Design review of a nanobody against Arabidopsis FAD synthetase 1

The target was chloroplastic FAD synthetase 1 (RIBF1) from Arabidopsis thaliana, represented by this sequence: AEGLSPVAGGIVALGKFDALHIGHRELAIQAARIGTPYLLSFVGLAEVLGWKPRAPIVAKCDRKRVLSSWASYCGNIAPVEFEIEFASVRHLNPQQFVEKLSRELRVCGVVAGENYRFGYRASGDASELVRLCKDFGISAYIINSVMDKNQVSVNTEEEDSKSKERGQVSSTRVRHALAAGDVRYVTELLGRPHRVISRTRTQDLTSKRGRISLQTSSLLNLPPGNGVYKACSLIVGDKHPISCKVIVDTSNLYIETEEERFHNSDESQEFQLLGIEFG

The starting binder was a 122-residue nanobody: ELQLVESGGGLVQAGGSLTVSCAASGRTFSDYAMGWSRQAPGKERELVAGITSGGSTYYADTVKGRFTISRDNAKNTLYLQMNSLKPEDTAMYYCAAKPSYWYTYDDDYDYWGQGTQVTVSG

The two are predicted to dock like this:
């Protein structure tokens, strides 16, 4: 109907969804228990805030695959991302933002974490969100932080402040685990193996002796730190994953497989997307 | 691009006081929530204090009542006043920043300084 937004009548999860980690998944799960789940994402943040561009944790082209994998947790309805230009909302105060959710986007409800802040200069918090949503006829649901699996730690006497930081699943923790090369821990935080996407020249996929050499500049998202990763999978198009070893250094990523052949399904394309799963 | 440089660390006697500061340069400082984290040798990094662009503060229980975070948006400077210092406060202290808008479910800091060492003897 005229004037309806793509998220009208839905339940939107509010946050910064760069990692799509298990904490982000929990927001989607809770949204799905209430209604049709959406993730409300902001684009253009780096330009507006003056950030140096950083490699994303999840490649943009891979985000739909990740969200589709959440369907089994979400009542067989994969959550859908809805993107808003950050410049268009940057200066809204908390009331103006909730008004936008209600009147322009016509959402039925929101889900946010307990530490959520919003509005210009972070002037709104989770309790303000609940209050304002009530004023505008939107349901609001505040979700407790998701803790990593190692929250049953051995050093309880030192845990007050440290416990809060160490216990929360966060994008920062994912980035630190990746930098350390701890791909098993990354898998736990993400709830899935970390997949790195490369936009690779087709000619490079035909490397001899089962070895592909890629420049790190061809990667569309953040690789793990320098190291050797023995239990990886190479994904080329629709084909079965190919077991491989991956060597990451500062400038290059080397993929080695005991299978000598890669099944190049489309030699007419100059570039292909290559998936590399770690662990 | 936002850059953060800490200063003011040093050696101080137990019971003493010290102020560390963080100079920010690049984009507009007032668009960021700021924080101080610390890391002692062999321990994980710990958030000790945070402040939103609007001035709301957070303190870890281990420092509450002794530490005060503040910011001067006109000078693009973040401060941590540390009083009644204990040997347990010995750590590298890091300035951190994250966007103040859409402060998310997870408590990520996107920008970090190089740190300033605080050592408490006694």
């Amino acid at each position: 109907a005229e004037g309806l937004s793509p998220v009208a009548g839905g339940i939107v999860a509010l946050g910064k969804f760069d990692a799509l980690h298990i904490g982000h998944r929990e927001l989607a799960i809770q949204a799905a228990r209430i209604g049709t789940p959406y993730l409300l994402s902001f684009v253009g943040l780096a330009e507006v805030l003056g950030w140096k561009p950083r490699a994303p944790i999840v490649a943009k082209c891979d985000r739909k695959r990740v969200l589709s994998s959440w369907a089994s947790y979400c009542g067989n309805i994969a959550p859908v991302e809805f993107e808003i230009e950050f410049a268009s909302v940057r200066h809204l105060n908390p009331q103006q933002f909730v008004e936008k959710l209600s009147r322009e986007l016509r959402v039925c409800g929101v889900v946010a974490g307990e530490n959520y802040r919003f509005g210009y200069r972070a002037s709104g918090d989770a309790s303000e969100l609940v209050r304002l949503c009530k004023d505008f006829g939107i349901s609001a649901y505040i979700i407790n932080s998701v803790m990593d699996k190692n929250q049953v730690s051995v050093n309880t006497e030192e845990e007050d402040s440290k416990s809060k930081e160490r216990g929360q699943v966060s994008s920062t923790r994912v980035r630190h685990a990746l930098a350390a090369g701890d791909v098993r821990y990354v898998t736990e935080l993400l709830g899935r193996p970390h997949r790195v996407i490369s936009r690779t020249r087709t000619q490079d996929l035909t490397s001899k002796r089962g070895r592909i050499s890629l420049q790190t500049s061809s990667l569309l998202n953040l690789p793990p730190g320098n190291g050797v990763y023995k239990a990886c999978s190479l994904i080329v198009g629709d084909k079965h994953p190919i077991s491989c070893k991956v060597i990451v250094d500062t400038s290059n990523l080397y993929i080695e497989t005991e299978e000598e052949r890669f099944h190049n399904s489309d030699e007419s394309q100059e570039f292909q997307l290559l998936g590399i799963e770690f662990g | 691009e936002l850059q953060l440089v800490e200063s003011g660390g040093g050696l101080v006697q137990a019971g003493g006081s010290l102020t560390v500061s963080c100079a920010a340069s690049g984009r507009t400082f007032s668009d960021y929530a700021m924080g101080w984290s610390r890391q002692a040798p062999g321990k994980e990094r710990e958030l000790v204090a945070g402040i939103t662009s609007g001035g709301s503060t957070y303190y870890a229980d281990t420092v509450k009542g002794r530490f005060t975070i503040s910011r001067d948006n006109a000078k693009n400077t973040l401060y941590l006043q540390m009083n009644s210092l204990k040997p347990e406060d010995t750590a590298m202290y890091y300035c951190a920043a994250k966007p103040s808008y859409w402060y998310t479910y997870d408590d990520d800091y996107d920008y970090w300084g190089q740190g300033t060492q605080v050592t408490v003897s006694g």

The site combined a hydrophobic patch around target Phe42, Phe86 and Phe118 with loops carrying Trp51 and the basic residues Lys16, Arg54, Arg90, Arg117 and Arg121. The nanobody's CDR3 loop made most of the starting contacts, placing Tyr101 and Trp102 against the patch and aspartates near target Lys16, Arg54 and Ser171. Numbering runs sequentially along each chain and follows no antibody scheme. However plausible they look, the structures and binding effects described here were computed, not measured.

Round 1 combined R27F, T104D, Y105L and D106S, and predicted affinity increased slightly. In CDR1, Phe27 gave up a hydrogen bond to the target's Val48 backbone but removed a positive charge near target Arg90. In CDR3, Ser106 likewise removed a negative charge near target Asp18, exchanging hydrogen bonds to His21 and Ser171 for one to Gln168. Asp104 lay against target Asn115, while Leu105 lost the tyrosine's broad packing. Relief of repulsion may have outweighed the losses, but the pose shifted and no mutation was isolated. This became the working design.

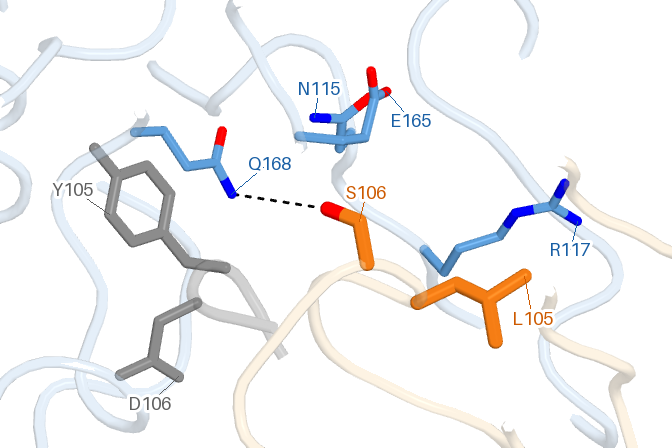
Y105L and D106S near target Asn115, Arg117 and Gln168, with the old binder laid onto the new pose, old side chains gray, new ones orange and target residues blue. Throughout, dashed lines are the polar contacts of just the one model drawn; the text counts only contacts that most of the models share.

Round 2 tried F27R and S106P, which decreased predicted affinity and were dropped. Proline cannot supply the hydrogen bond that Ser106 made to target Gln168, and it restricts the backbone. The binder could not be placed reliably, however, so that explanation is tentative.

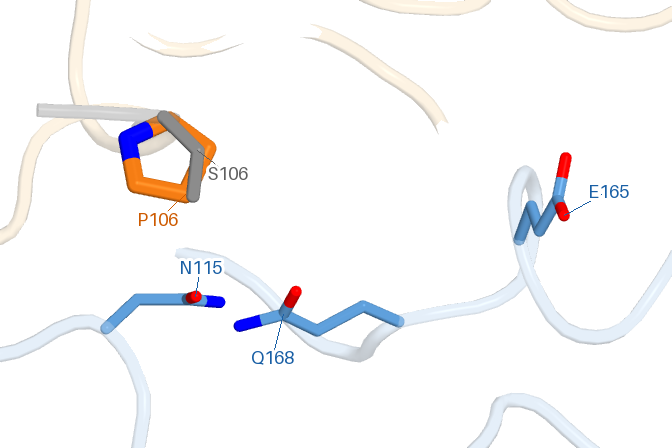
S106P beside target Asn115, Glu165 and Gln168.

In round 3, W102V alone decreased predicted affinity. Trp102 had nestled among target Phe42, Phe86, Val89, Phe97 and Phe118. The variant gave no dependable structure, but valine is probably too small to span that largely aromatic pocket. The tryptophan stayed.

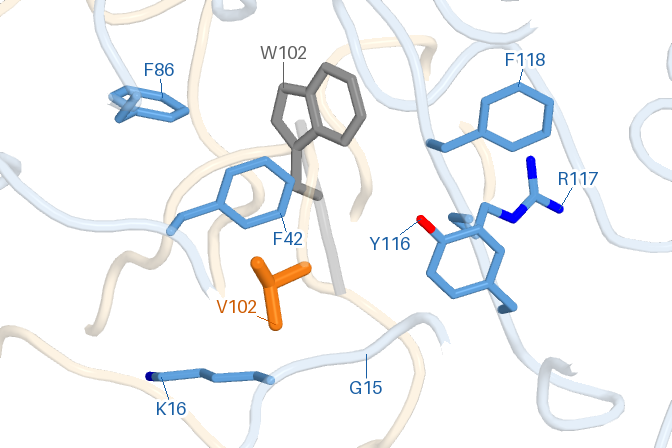
W102V among target Phe42, Phe86, Tyr116 and Phe118.

Round 4 paired F27R with A33Y, and predicted affinity went down. Neither CDR1 position had been in steady contact with the target, and the new placement was uncertain, so the contacts do not explain the result. Neither mutation was kept.

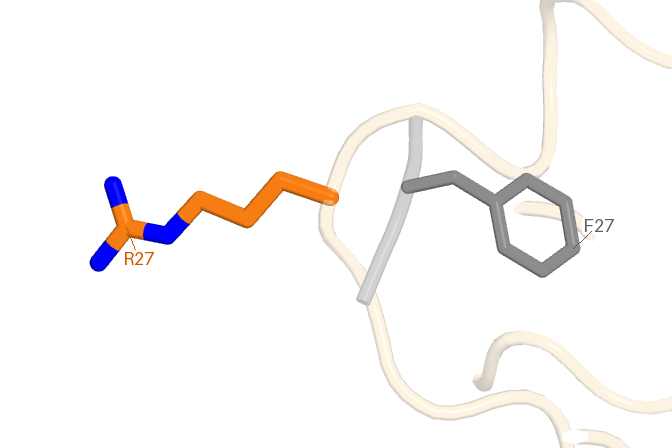
F27R with the old binder laid onto the new pose and no target residue near enough to draw.

Round 5, F27R with K98R, probably decreased predicted affinity, and the working design stood. Lys98, at the base of CDR3, had no lasting target partner, and arginine preserved its charge. Without a trustworthy model of the complex, the cause remained unclear.

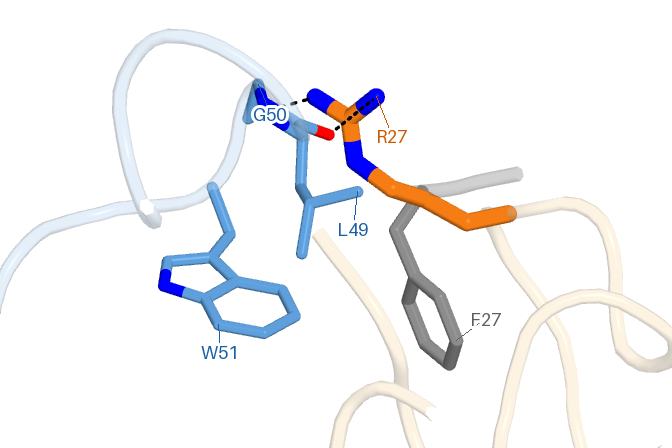
F27R near target Leu49, Gly50 and Trp51.

Round 6 introduced Y101E, and predicted affinity increased. Tyr101 had rested against target Leu49, Phe86, Tyr120 and Arg121, whereas Glu101 lay against Arg121 and Ala122. An acid may suit this basic rim, although no salt bridge appeared there. Neighboring adjustments may also have helped: binder Ser100 reached target Phe86, Trp102 hydrogen-bonded to the target's Gly119 backbone, and Phe27 met target Trp51. The salt bridge from binder Asp31 to target Arg90 was lost. Glu101 was carried forward.

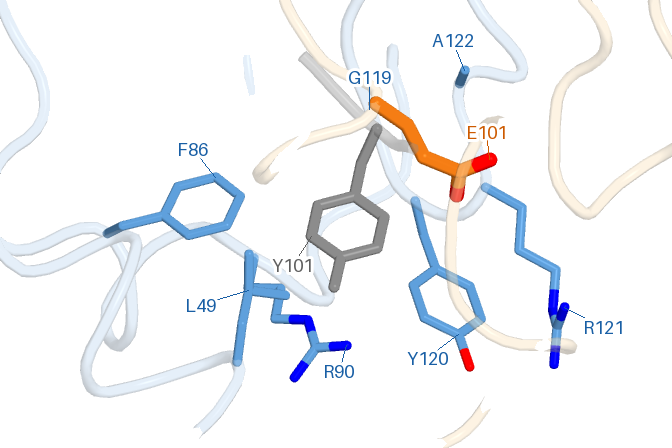
Y101E beside target Phe86, Arg90, Arg121 and Ala122.

Round 7 brought together F27R, E101Y and Y109F, with a large decrease in predicted affinity. The reversions replaced residues touching target Trp51 and Arg121, while Tyr109 had only grazed target Thr172. The new contacts were too uncertain to apportion the loss, and the set was discarded.

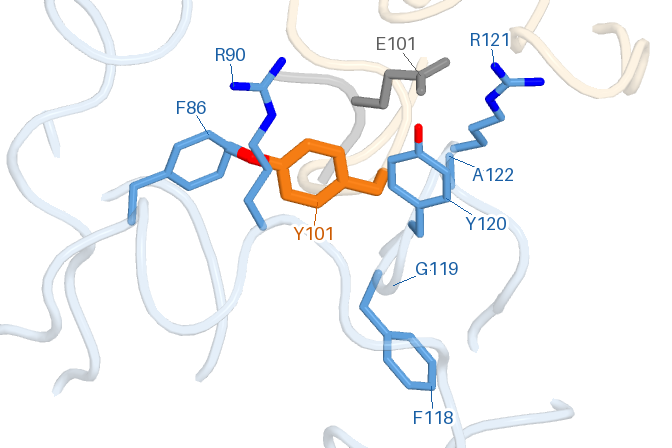
E101Y near target Phe86, Arg90, Tyr120 and Arg121.

With F27R, S30E and E101Y in round 8, predicted affinity fell sharply. Glu30 formed a salt bridge with target Arg121, but the pose shifted. Tyr101 now reached target Lys16 and Phe86, while binder Ser100 and Trp102 both lost contact with that phenylalanine. The new charge pair apparently could not pay for disturbed central packing, and nothing was retained.

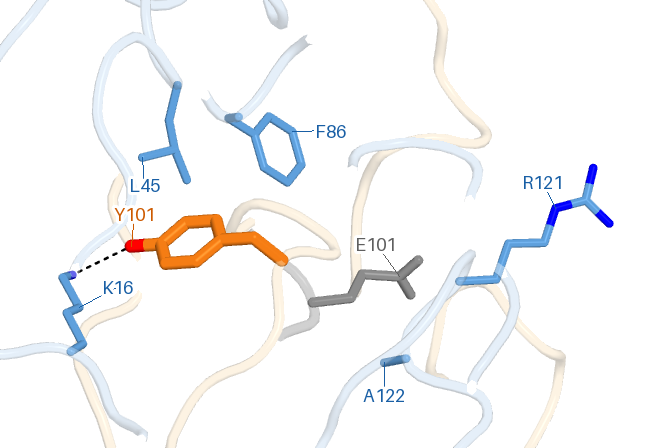
E101Y with target Lys16, Leu45, Phe86 and Arg121.

Round 9 tested F27R, E101Y and D108E, and the decrease in predicted affinity was again large. Asp108 had sat against target Lys16, where a longer acid might fit less well. The unresolved placement and accompanying reversions left that a guess. The working design was unchanged.

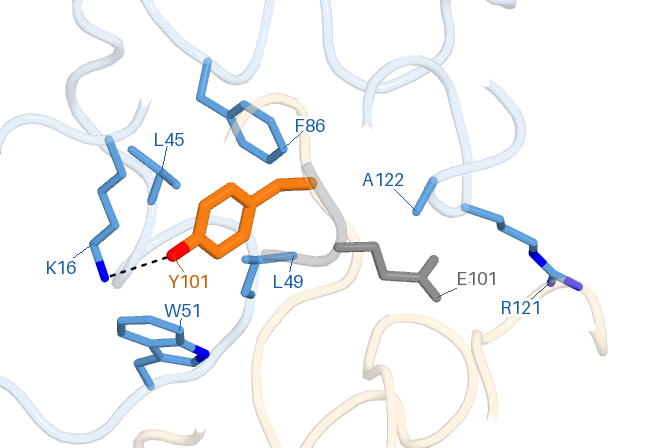
E101Y amid target Lys16, Leu49, Trp51 and Phe86.

In round 10, F27R, E101Y and Y103F decreased predicted affinity and were set aside. Phe103 preserved the tyrosine's packing against target Gly15, Lys16 and Phe42 and its backbone hydrogen bond with Arg117. That points tentatively to the reversions: Arg27 traded contact with target Trp51 for hydrogen bonds to the nearby backbone, and Tyr101 only brushed the target.

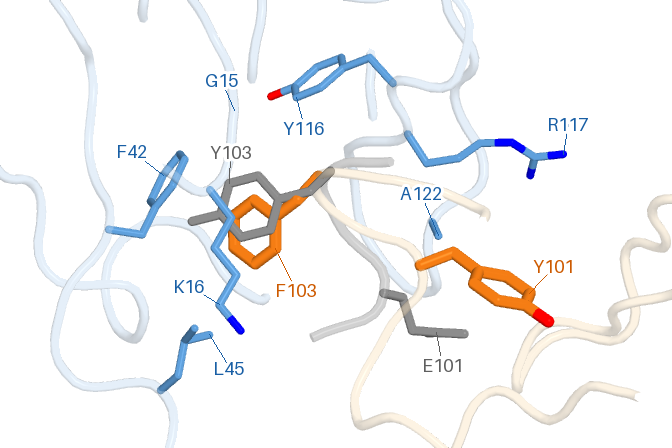
Y103F and E101Y near target Lys16, Phe42, Arg117 and Ala122.

Round 11 combined S53E, S56Q, W102M and L105Y, and predicted affinity decreased steeply. Ser56 had hydrogen-bonded to target Arg117, and the Leu105 backbone to target Asn115. Given round 3, losing the pocket-filling tryptophan was a likely contributor, though no reliable structure emerged. All four were rejected.

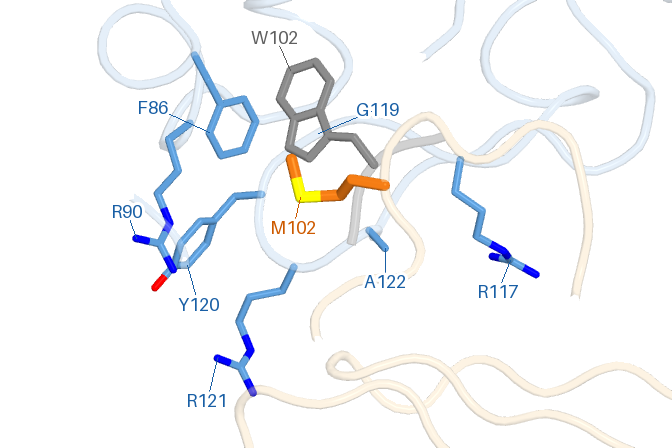
W102M beside target Phe86, Arg117 and Gly119.

Round 12 made G50A, S53Y, K98G, E101Y and Y109F, giving a slight increase in predicted affinity. In CDR2, Tyr53 leaned on target Arg121, which serine had scarcely reached; aromatic rings often pair well with arginine. Tyr101 contacted target Phe86 and Arg121, the Phe109 backbone hydrogen-bonded to target Thr172, and binder Asp31 recovered its salt bridge. Ala50 and Gly98 made little or no contact. No single mutation could be credited, but Tyr101 was evidently acceptable in this setting. All five entered the working design.

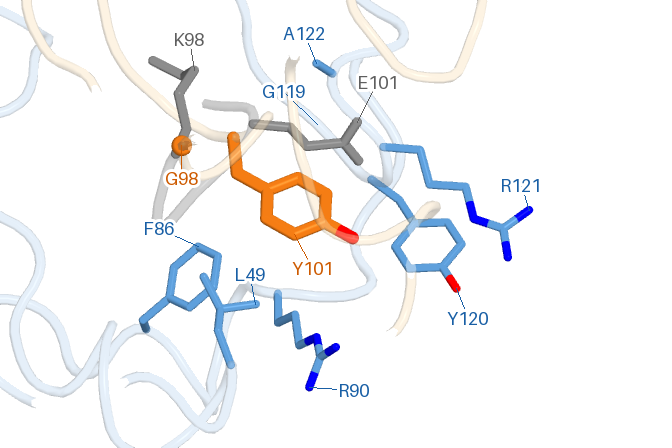
E101Y and K98G with target Leu49, Phe86, Arg90 and Arg121.

Y103E, in round 13, left predicted affinity about the same. Glutamate kept the backbone hydrogen bond with target Arg117 and the contact with Lys16, adding a hydrogen bond to that lysine's backbone. Main-chain pairing may therefore matter more here than the ring. Tyr103 remained.

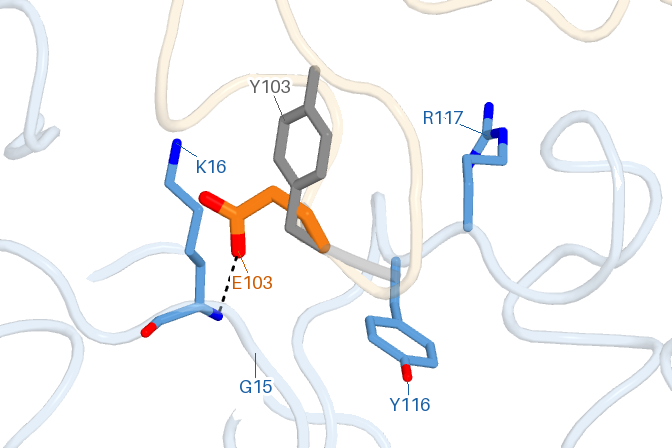
Y103E beside target Gly15, Lys16, Tyr116 and Arg117.

Round 14 tested D110Q, and predicted affinity increased greatly. Asp110 had formed salt bridges with target Lys16 and Arg54. Gln110 surrendered both, but stayed against target Trp51 and Arg54 and hydrogen-bonded to Arg54 and the Lys52 backbone. A longer, neutral amide can donate as well as accept hydrogen bonds and costs less to remove from water, which may explain its advantage even in basic surroundings. The mutation was adopted.

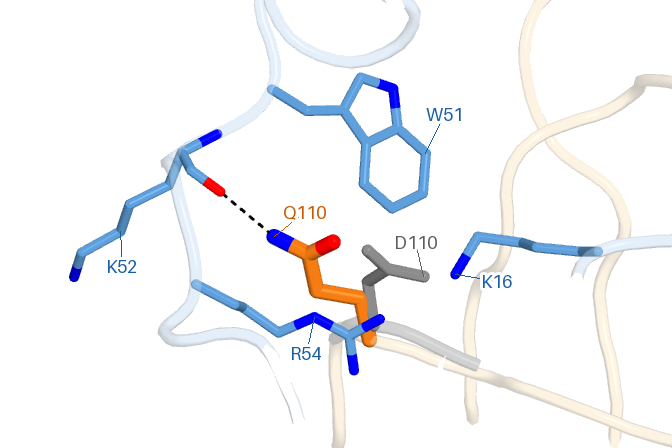
D110Q among target Lys16, Trp51, Lys52 and Arg54.

In round 15, S56Q decreased predicted affinity. Glutamine preserved this CDR2 position's hydrogen bond to target Arg117, packed against it and also reached the Ser123 backbone. Elsewhere, however, binder Asp31 lost target Arg90, and Trp102 lost target Phe86. Those distant losses may have outweighed the local gains, and Ser56 was kept.

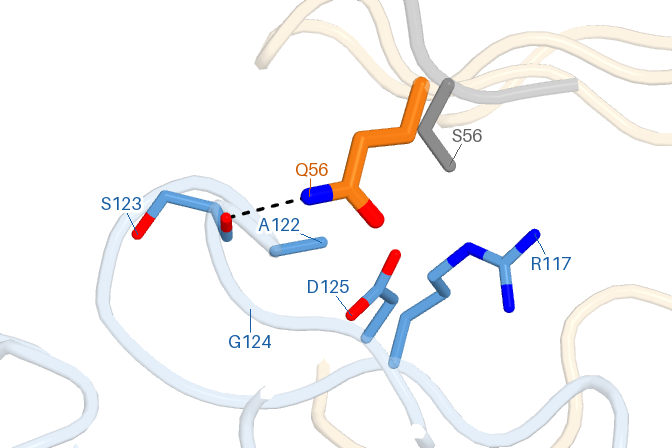
S56Q near target Arg117, Ala122 and Ser123.

Round 16 paired Y103W with D104T, producing a large decrease in predicted affinity. Both positions kept their target partners, Lys16 and Arg117 for 103 and Asn115 for 104, so local contacts do not explain it. Added bulk, lost negative charge or the switch of binder Asp31 from target Arg90 to Arg121 could have contributed. The pair was dropped.

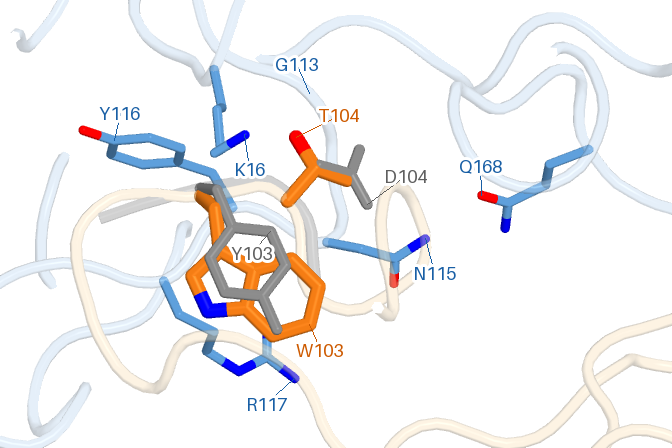
Y103W and D104T beside target Lys16, Asn115 and Arg117.

The best design overall came from round 14, with a confidently modelled interface and predicted affinity far above the start. It carried R27F, G50A, S53Y, K98G, T104D, Y105L, D106S, Y109F and D110Q: ELQLVESGGGLVQAGGSLTVSCAASGFTFSDYAMGWSRQAPGKERELVAAITYGGSTYYADTVKGRFTISRDNAKNTLYLQMNSLKPEDTAMYYCAAGPSYWYDLSDDFQYWGQGTQVTVSG

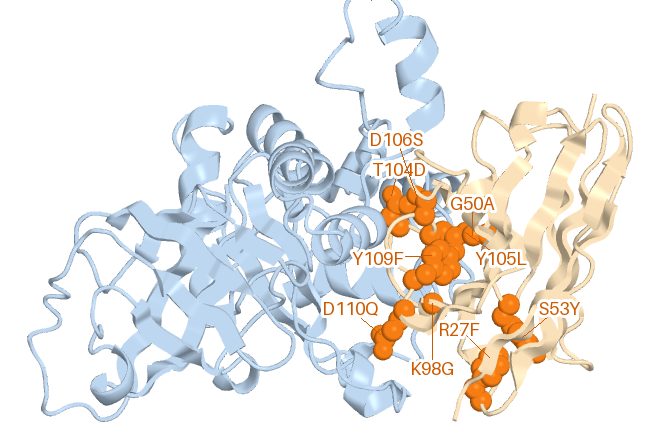
The final complex, with the target pale blue, the binder pale orange and side chains that differ from the start as orange spheres.

The predictions favored an interface centered on binder Trp102, a large aromatic in the pocket formed by target Phe42, Phe86, Phe97 and Phe118, and a neutral amide at 110 beside target Trp51 and Arg54. Around these, the favored design paired the backbones of 103 and 105 with target Arg117 and Asn115, used Asp31 and Asp108 for salt bridges and Asp107 for hydrogen bonds around target Ser171, and kept small polar serines at 56 and 106. Position 103 accepted tyrosine or glutamate. At 101, glutamate was preferred when tested alone, though tyrosine served alongside other changes that included Tyr53. The predictions argued against shrinking Trp102, lengthening Ser56 to glutamine, combining Trp103 with Thr104, or gaining peripheral contacts at the expense of packing against target Phe86. Every variant restoring Arg27 also fared worse or probably worse, although that mutation was never tested alone.